# Side-chain substitutions in a topoisomerase minibinder

The target is a topoisomerase from Nitrososphaerota.

Target sequence: MLVSEQEILELKEFIFQLNAIENGVVIVEGKRDSNALRKIGYTGKVLEFHRFTGMINFTDSVAKFERLIILFDRDKKGRTLTGKTIQLLQRRTKVDLTFKRKLRIITKGKIMFIEQLVSYESYLA

Starting binder sequence: QIPRLDTAQEENALIRSALRALGFSPAGAEEYAQPILFAAVADLDDDEDEVTEEDAADAGNDDESINLRIYRRLLRQTRRYIRRHGLRPQ

A model of the two together, with the target as the first chain:
């Protein structure tokens, strides 16, 4: 009911494009988010902010990666994490916001939390 | 020519260029580009989608259309931030 055929096709293209990034690491808030990405078909590297001991530990740990694909939640906490990640990392490595923006467009803003992407799993089979 | 806006660094550079075009010095553009980008990121997650005539013409979800919408949005957010905070070129 909530998912059109066009939305499914666009999300499949989104996952294909995300999987095609060779030098990227996807950043999410927690385990449920990384699990949701796996369930919809993402096969690359994912790191969870909450496995680090705070913002400084997180940013120092991930600055070594060539490209960080930011997929925090859209709530107030996720917005704050996104902003702080940009602030602390944009001069140290590539901070990619493109997939966050694509996801909002494709899902028509219906997904507040990345973990909600599990709701698409049955449509993508 | 619309630049690629794939990273925060590229978005920051666009904001600095827009500030320079509005008369801000290089130092002023550098000072304000970061808070404008931060505000634009925060506002993006809360924004209602306003479809402008230009955005409607570029309604596709291909990379070029998405990049153009990002470009236009960042310019709008820059002007909004300047007005909201009373910033003057210097």
């Amino acid at each position: 009911m909530l998912v059109s055929e066009q939305e499914i096709l666009e999300l499949k293209e989104f996952i294909f494009q995300l999987n095609a990034i060779e030098n990227g690491v996807v950043i999410v808030e927690g385990k449920r988010d990384s699990n949701a990405l796996r369930k919809i078909g993402y096969t690359g590297k994912v790191l969870e902010f909450h496995r680090f001991t705070g913002m400084i530990n997180f940013t120092d740990s991930v600055a070594k990666f060539e490209r960080l694909i930011i997929l925090f939640d859209r709530d107030k906490k996720g917005r704050t994490l996104t902003g702080k990640t940009i602030q602390l990392l944009q001069r140290r490595t590539k901070v990619d916001l493109t997939f966050k923006r694509k996801l909002r467009i494709i899902t028509k803003g219906k997904i507040m939390f990345i973990e909600q992407l599990v709701s698409y799993e049955s449509y993508l089979a | 020519q619309i630049p690629r806006l794939d990273t925060a660094q590229e978005e920051n550079a666009l904001i600095r260029s827009a500030l320079r075009a509005l008369g801000f010095s290089p130092a002023g553009a550098e000072e304000y580009a970061q808070p404008i980008l931060f505000a634009a990121v925060a506002d993006l997650d809360d924004d209602e989608d306003e479809v402008t005539e230009e955005d409607a013409a570029d309604a596709g979800n291909d990379d070029e259309s998405i990049n153009l919408r990002i470009y236009r949005r960042l310019l709008r957010q820059t002007r909004r931030y300047i007005r909201r905070h009373g910033l003057r070129p210097q």

All structures here are computed models, and all binding outcomes are predicted from them rather than measured.

## Step 1

What does D46A, in helix 2, do to the starting binder?

Prediction: Computed binding goes up. Binder Asp46 has no consistent partner, whereas Ala46 just reaches target Arg79, and binder Val41 loses contact with target Thr82. These small changes hardly explain the gain, which may reflect alanine's greater preference for a helix. This variant becomes the parent sequence, the best so far and the basis for the next comparison.

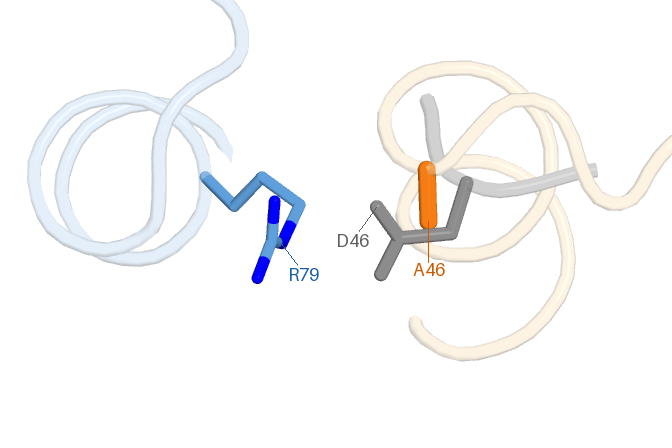
D46A beside target Arg79, with the old side chain in gray, the new one in orange and the target residue in blue. Dashes in these pictures mark polar contacts in a single prediction; some don't hold up in repeat predictions, and the text doesn't count them.

## Step 2

How does L44E, also in helix 2, compare with the parent sequence?

Prediction: It is inferior by the score and is not kept. Binder Leu44 lies against target Arg101 and Arg104, with a backbone hydrogen bond to the latter. Glu44 keeps the Arg104 contacts, forms a salt bridge with Arg101 and adds a backbone hydrogen bond to target Arg74. Elsewhere, however, binder Asp6 loses its backbone bond to target Leu97, and binder Ala8 its packing against target Ile86 and Val95. Those losses may outweigh the new charge pair.

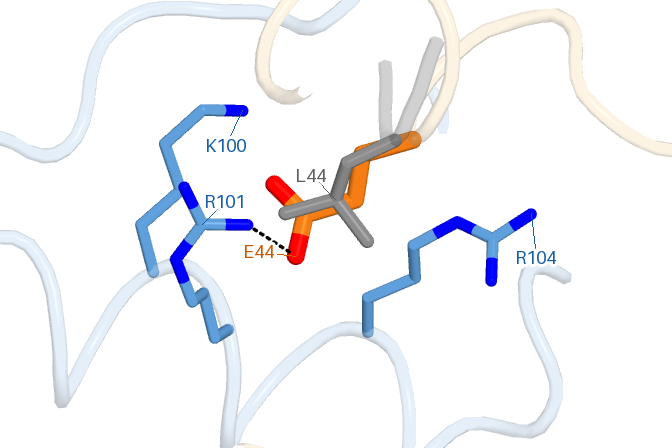
L44E with target Lys100, Arg101 and Arg104.

## Step 3

What follows from the adjacent helix 2 substitutions L44D/D45Y?

Prediction: Predicted affinity decreases, so the parent sequence stands. Binder Asp44 pairs with target Arg101. Binder Tyr45 spreads over target Asp73, Arg74, Gly78, Arg79 and Lys100 and hydrogen-bonds to Thr82, but gives up the aspartate's salt bridge to Lys100. Binder Ala8 again loses its hydrophobic packing. Either substitution could be responsible.

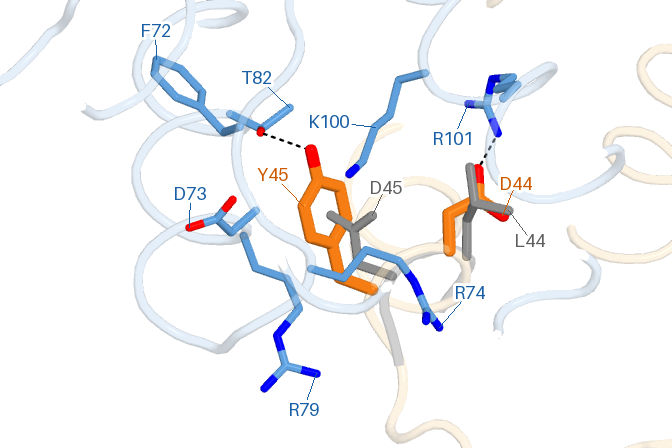
L44D/D45Y among target residues including Arg74, Arg79, Thr82, Lys100 and Arg101.

## Step 4

What is the effect of I70V in helix 4?

Prediction: Predicted binding is essentially unchanged, and the binder keeps Ile70. Both side chains rest against target Arg101, suggesting that this contact does not need isoleucine's extra carbon.

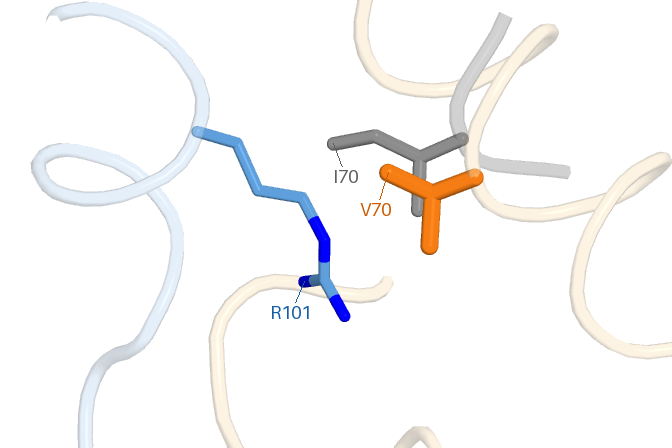
I70V next to target Arg101.

## Step 5

How does the loop substitution D49E fare?

Prediction: Predicted affinity increases. Binder Asp49 only grazes target Arg104, while Glu49 makes a salt bridge with target Arg101. The charge is the same, so the extra methylene probably helps the carboxylate reach this basic patch. D49E joins the parent sequence.

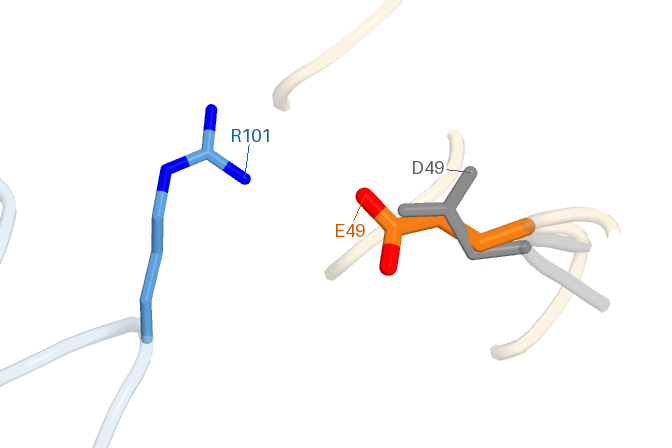
D49E with target Arg101.

## Step 6

What happens when helix 2 carries F38V?

Prediction: Computed binding goes up by a large margin, and Val38 is retained. Binder Phe38 meets Gly83, Ile86 and Gln87 on a target helix, and valine still covers Gly83 and Ile86. Binder Leu37 now contacts Ile86 as binder Ala8 leaves it, and binder Ala46 settles against target Arg79. A compact side chain plausibly lets the two helices fit together better than a bulky ring does.

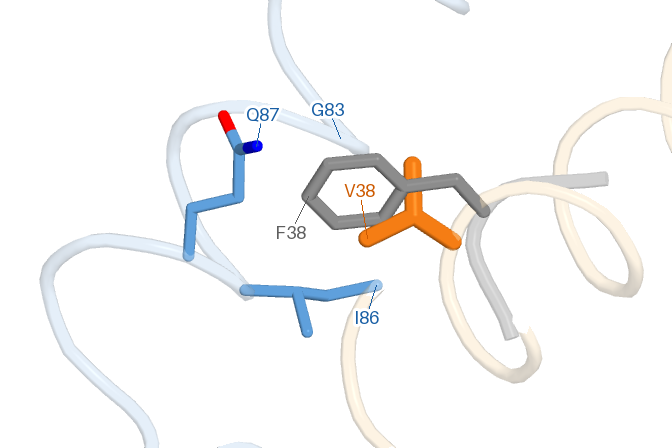
F38V facing target Gly83, Ile86 and Gln87.

## Step 7

What comes of E11K/D47N, in helix 1 and the loop after helix 2?

Prediction: The pair is expected to reduce affinity and is set aside. Binder position 11 trades a salt bridge with target Arg101 for packing against target Leu97. At binder position 47, salt bridges to target Arg74 and Arg104 become hydrogen bonds from a neutral amide. Poorer charge complementarity is a likely cause, though each substitution's share is unknown.

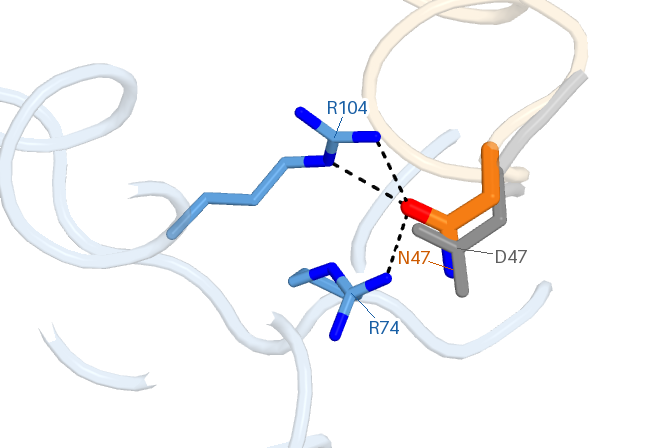
D47N with target Arg74 and Arg104.

## Step 8

Where does E11S/L44E, spanning helices 1 and 2, rank?

Prediction: It is superior by the score, and both substitutions carry forward. Binder Ser11 gives up the salt bridge to target Arg101, and binder Glu44 forms one instead, along with a backbone hydrogen bond to target Arg104. Binder Leu5 and Asp6 gain hydrogen bonds to target Arg101 and Thr98, respectively, and binder Ala8 returns to target Ile86.

L44E alone is unfavorable in step 2. Removing Glu11 may spare two acids from competing for one arginine, but the parent sequence has also acquired D49E and F38V, so the reversal cannot be assigned to E11S alone.

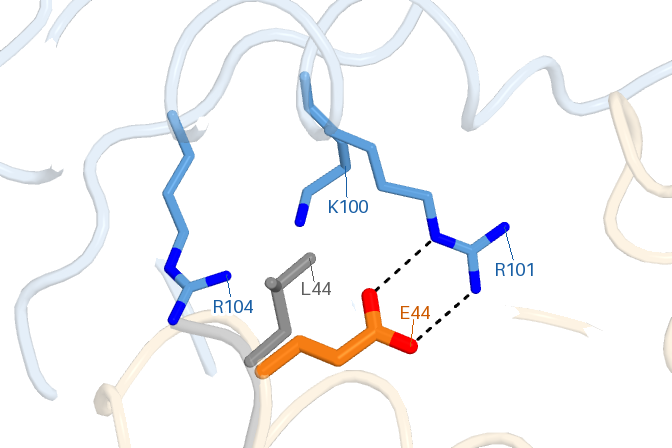
L44E alongside target Lys100, Arg101 and Arg104.

## Step 9

What does T7I do in the loop before helix 1?

Prediction: Predicted binding is sharply reduced, and Thr7 stays. Binder Thr7 sits against target Lys94, whereas Ile7 merely brushes target Thr98. The binder shifts on the target, and its Leu5 and Asp6 lose their hydrogen bonds to target Arg101 and Thr98. The smaller, polar threonine may help hold this loop in place.

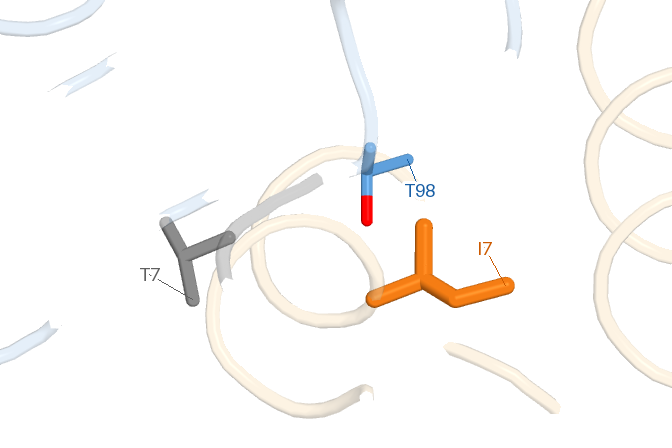
T7I near target Thr98, with the old binder superimposed on the new pose.

## Step 10

How does the design respond to D43E in helix 2?

Prediction: Computed binding stays about level, and the parent sequence is kept. Neither acid maintains contact with the target, so the added length appears to have nothing to reach.

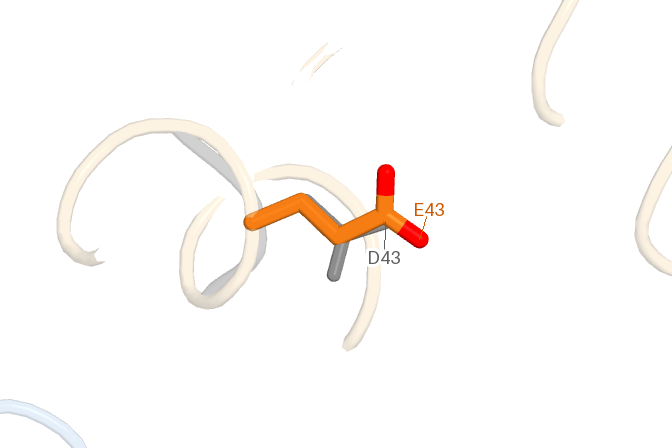
D43E, with no target residue near enough to show.

## Step 11

What is the result of Q9T/V38Y, in helices 1 and 2?

Prediction: Computed binding goes down, and neither is adopted. Binder Gln9 hydrogen-bonds to the backbone of target Gln90, Thr93 and Val95, but the shorter Thr9 reaches only Gln90. Binder Tyr38 keeps contact with target Gly83 while losing Ile86 and Gln87. This agrees with the preference for valine over a ring in step 6, although the lost hydrogen bonds could matter as much.

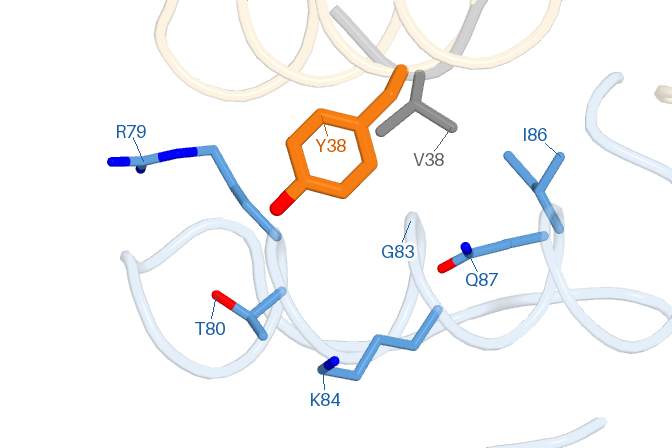
V38Y among target residues including Gly83, Ile86 and Gln87.

## Step 12

What do S11Q/E31I/I70V, in helices 1, 2 and 4, do together?

Prediction: Predicted affinity is about the same, so the parent sequence remains. Binder Gln11 gains a hydrogen bond to target Arg101 as binder Leu5 loses one. The binder's Val70 preserves its packing, and its position 31 has no lasting target contact before or after. The effects may be small or may cancel.

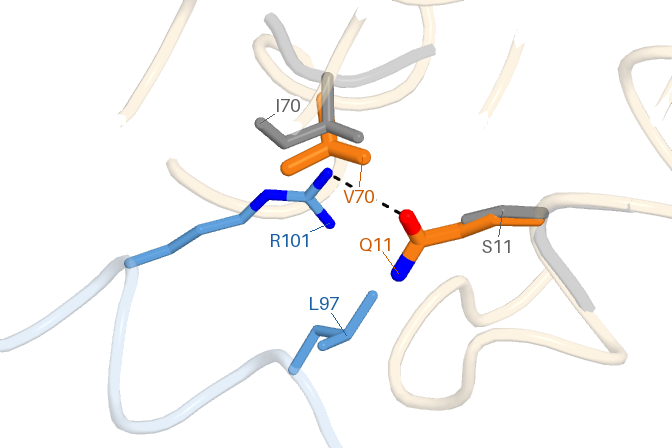
S11Q and I70V with target Leu97 and Arg101.

## Step 13

How does V41R/D47Q, in helix 2 and the following loop, perform?

Prediction: It is far inferior by the score and is dropped. Binder Arg41 touches target Ile86, as valine does, and reaches Leu97, but it brings a positive charge close to target Arg101. Binder Gln47 lies against target Arg74 without the former salt bridges to Arg74 and Arg104. Added repulsion and lost attraction may both contribute.

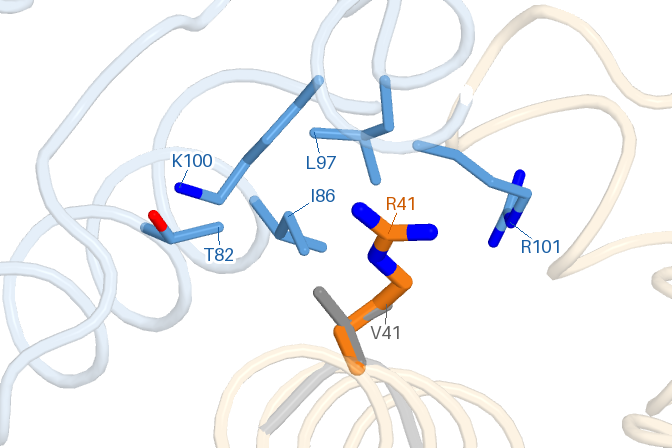
V41R with target Thr82, Ile86, Leu97, Lys100 and Arg101.

## Step 14

What follows from A42S/D45E/N61Y, in helix 2 and the loop before helix 4?

Prediction: Predicted binding is reduced, and the set is not retained. Binder position 42 still only skims target Arg79. Binder Glu45 keeps the salt bridge to target Lys100 but loses packing against Arg74. Binder Tyr61 stays against target Glu10 and Ile105 without asparagine's hydrogen bond to Glu10. Either loss might explain the decline, but neither is isolated.

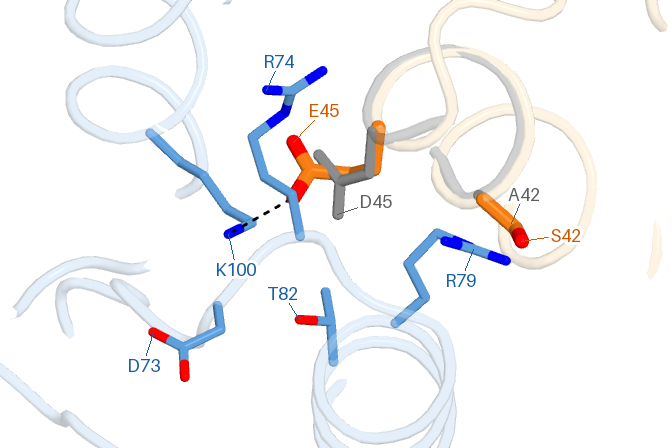
A42S and D45E with target Asp73, Arg74, Arg79, Thr82 and Lys100.

## Step 15

What happens with leucine at two loop positions, E49L/N61L?

Prediction: Predicted affinity decreases, leaving the parent sequence in place. Binder Glu49, by now paired with target Arg104, gives way to a leucine with no stable partner. Binder Leu61 preserves packing against target Glu10 and Ile105, but its side chain cannot hydrogen-bond. The missing polar interactions are the probable cost.

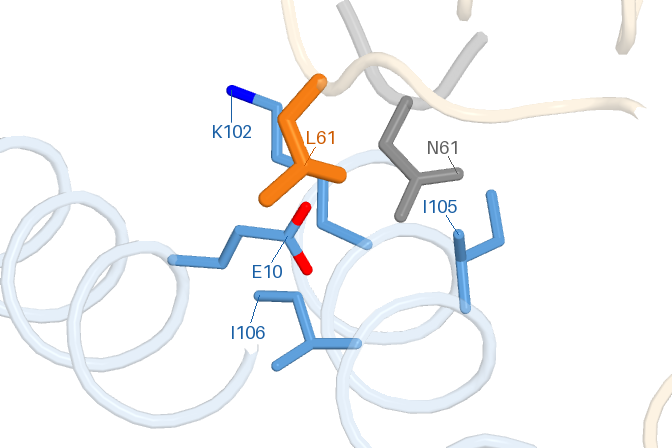
N61L with target Glu10, Lys102, Ile105 and Ile106.

## Step 16

What is the effect of D45K in helix 2?

Prediction: Computed binding goes down steeply, and Asp45 is kept. This binder aspartate forms a salt bridge with target Lys100, nestles against Arg74 and Arg79, and makes a backbone hydrogen bond to Arg74. Lysine exchanges all of that for contact with target Met112, while binder Val38 and Val41 come away from target Ile86. The basic site most likely repels a positive side chain, disturbing the neighboring packing too.

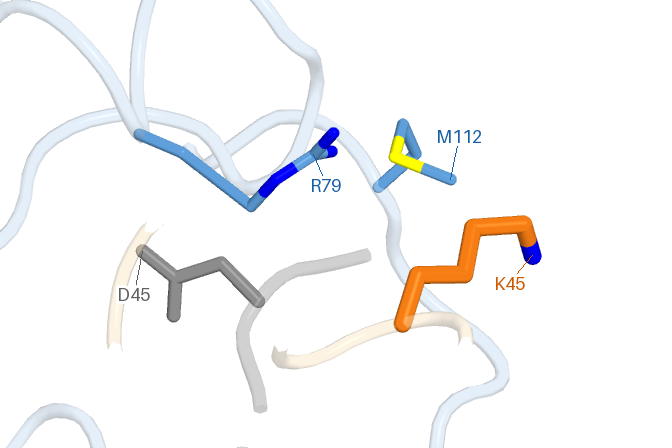
D45K with target Arg79 and Met112, the old binder overlaid on the new pose.

## Step 17

How does Q34T/D47G/L68R, in helix 2, the following loop and helix 4, compare?

Prediction: The combination is expected to enhance affinity and is carried forward. Binder Thr34 keeps glutamine's packing against target Gln87 and its hydrogen bond to Gln90, and binder Asn12 gains a bond to Gln90 too. Binder Gly47 gives up the salt bridges to target Arg74 and Arg104, while binder position 68 has no persistent target contact either way. Binder Arg16 and Arg73 come near like charges on target Arg91 and Arg101. The contacts do not readily explain the gain, and no single substitution can be credited.

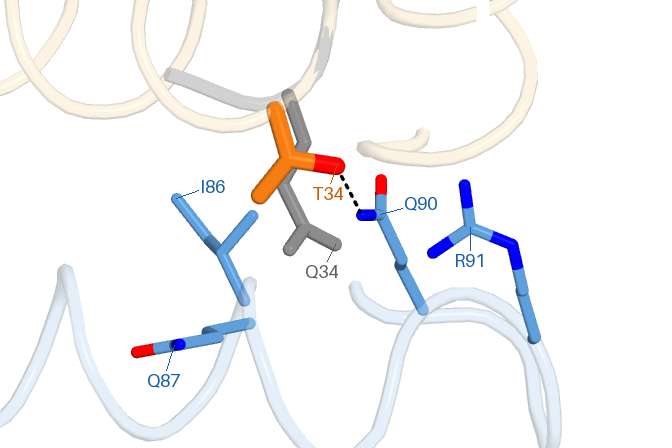
Q34T with target Ile86, Gln87, Gln90 and Arg91.

## The best design and what the target wants

The step 17 variant ranks highest, with predicted binding greatly improved over the start. It carries E11S/Q34T/F38V/L44E/D46A/D47G/D49E/L68R.

Final binder sequence: QIPRLDTAQESNALIRSALRALGFSPAGAEEYATPILVAAVADEDAGEEEVTEEDAADAGNDDESINRRIYRRLLRQTRRYIRRHGLRPQ

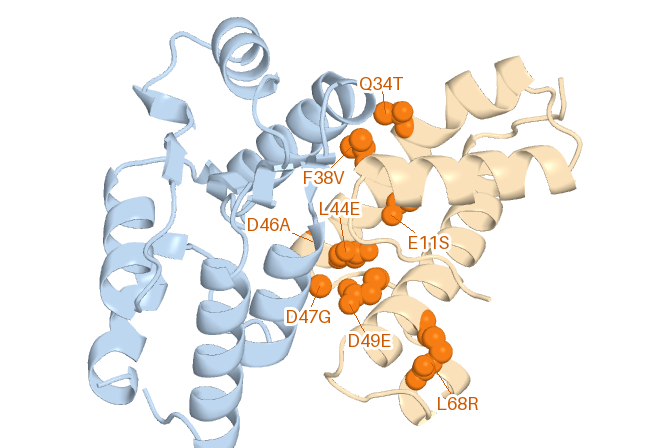
The final complex, with the target in pale blue, the binder in pale orange and side chains that differ from the start as orange spheres.

The predictions favor aliphatic side chains on binder helix 2, where Leu37, Val38 and Val41 cover the target surface around Ile86, and Ala46 meets target Arg79. Valine over phenylalanine at binder position 38 is the clearest single gain.

They also favor well-placed acids facing the target's basic patch: binder Asp45 for target Lys100, Glu44 for Arg101, and Glu49 for Arg104. More acid is not always preferred, since the best binder lacks it at positions 11, 46 and 47, and the value of Glu44 depends on context.

Around this core, the favored models keep binder Thr7 against target Lys94 and binder Ala8 bonded to the backbone of target Val95. Hydrogen-bonding side chains suit binder positions 12 and 34, opposite target Gln90, and position 61, opposite target Glu10. Binder positions 43 and 70 tolerate conservative substitutions.

The predictions argue most directly against isoleucine at binder position 7 and lysine at 45. With less certainty, because the evidence comes from combined substitutions, they also disfavor positive charges at 11 and 41, threonine at 9, tyrosine at 38, and replacing Glu49 or Asn61 with hydrophobic residues.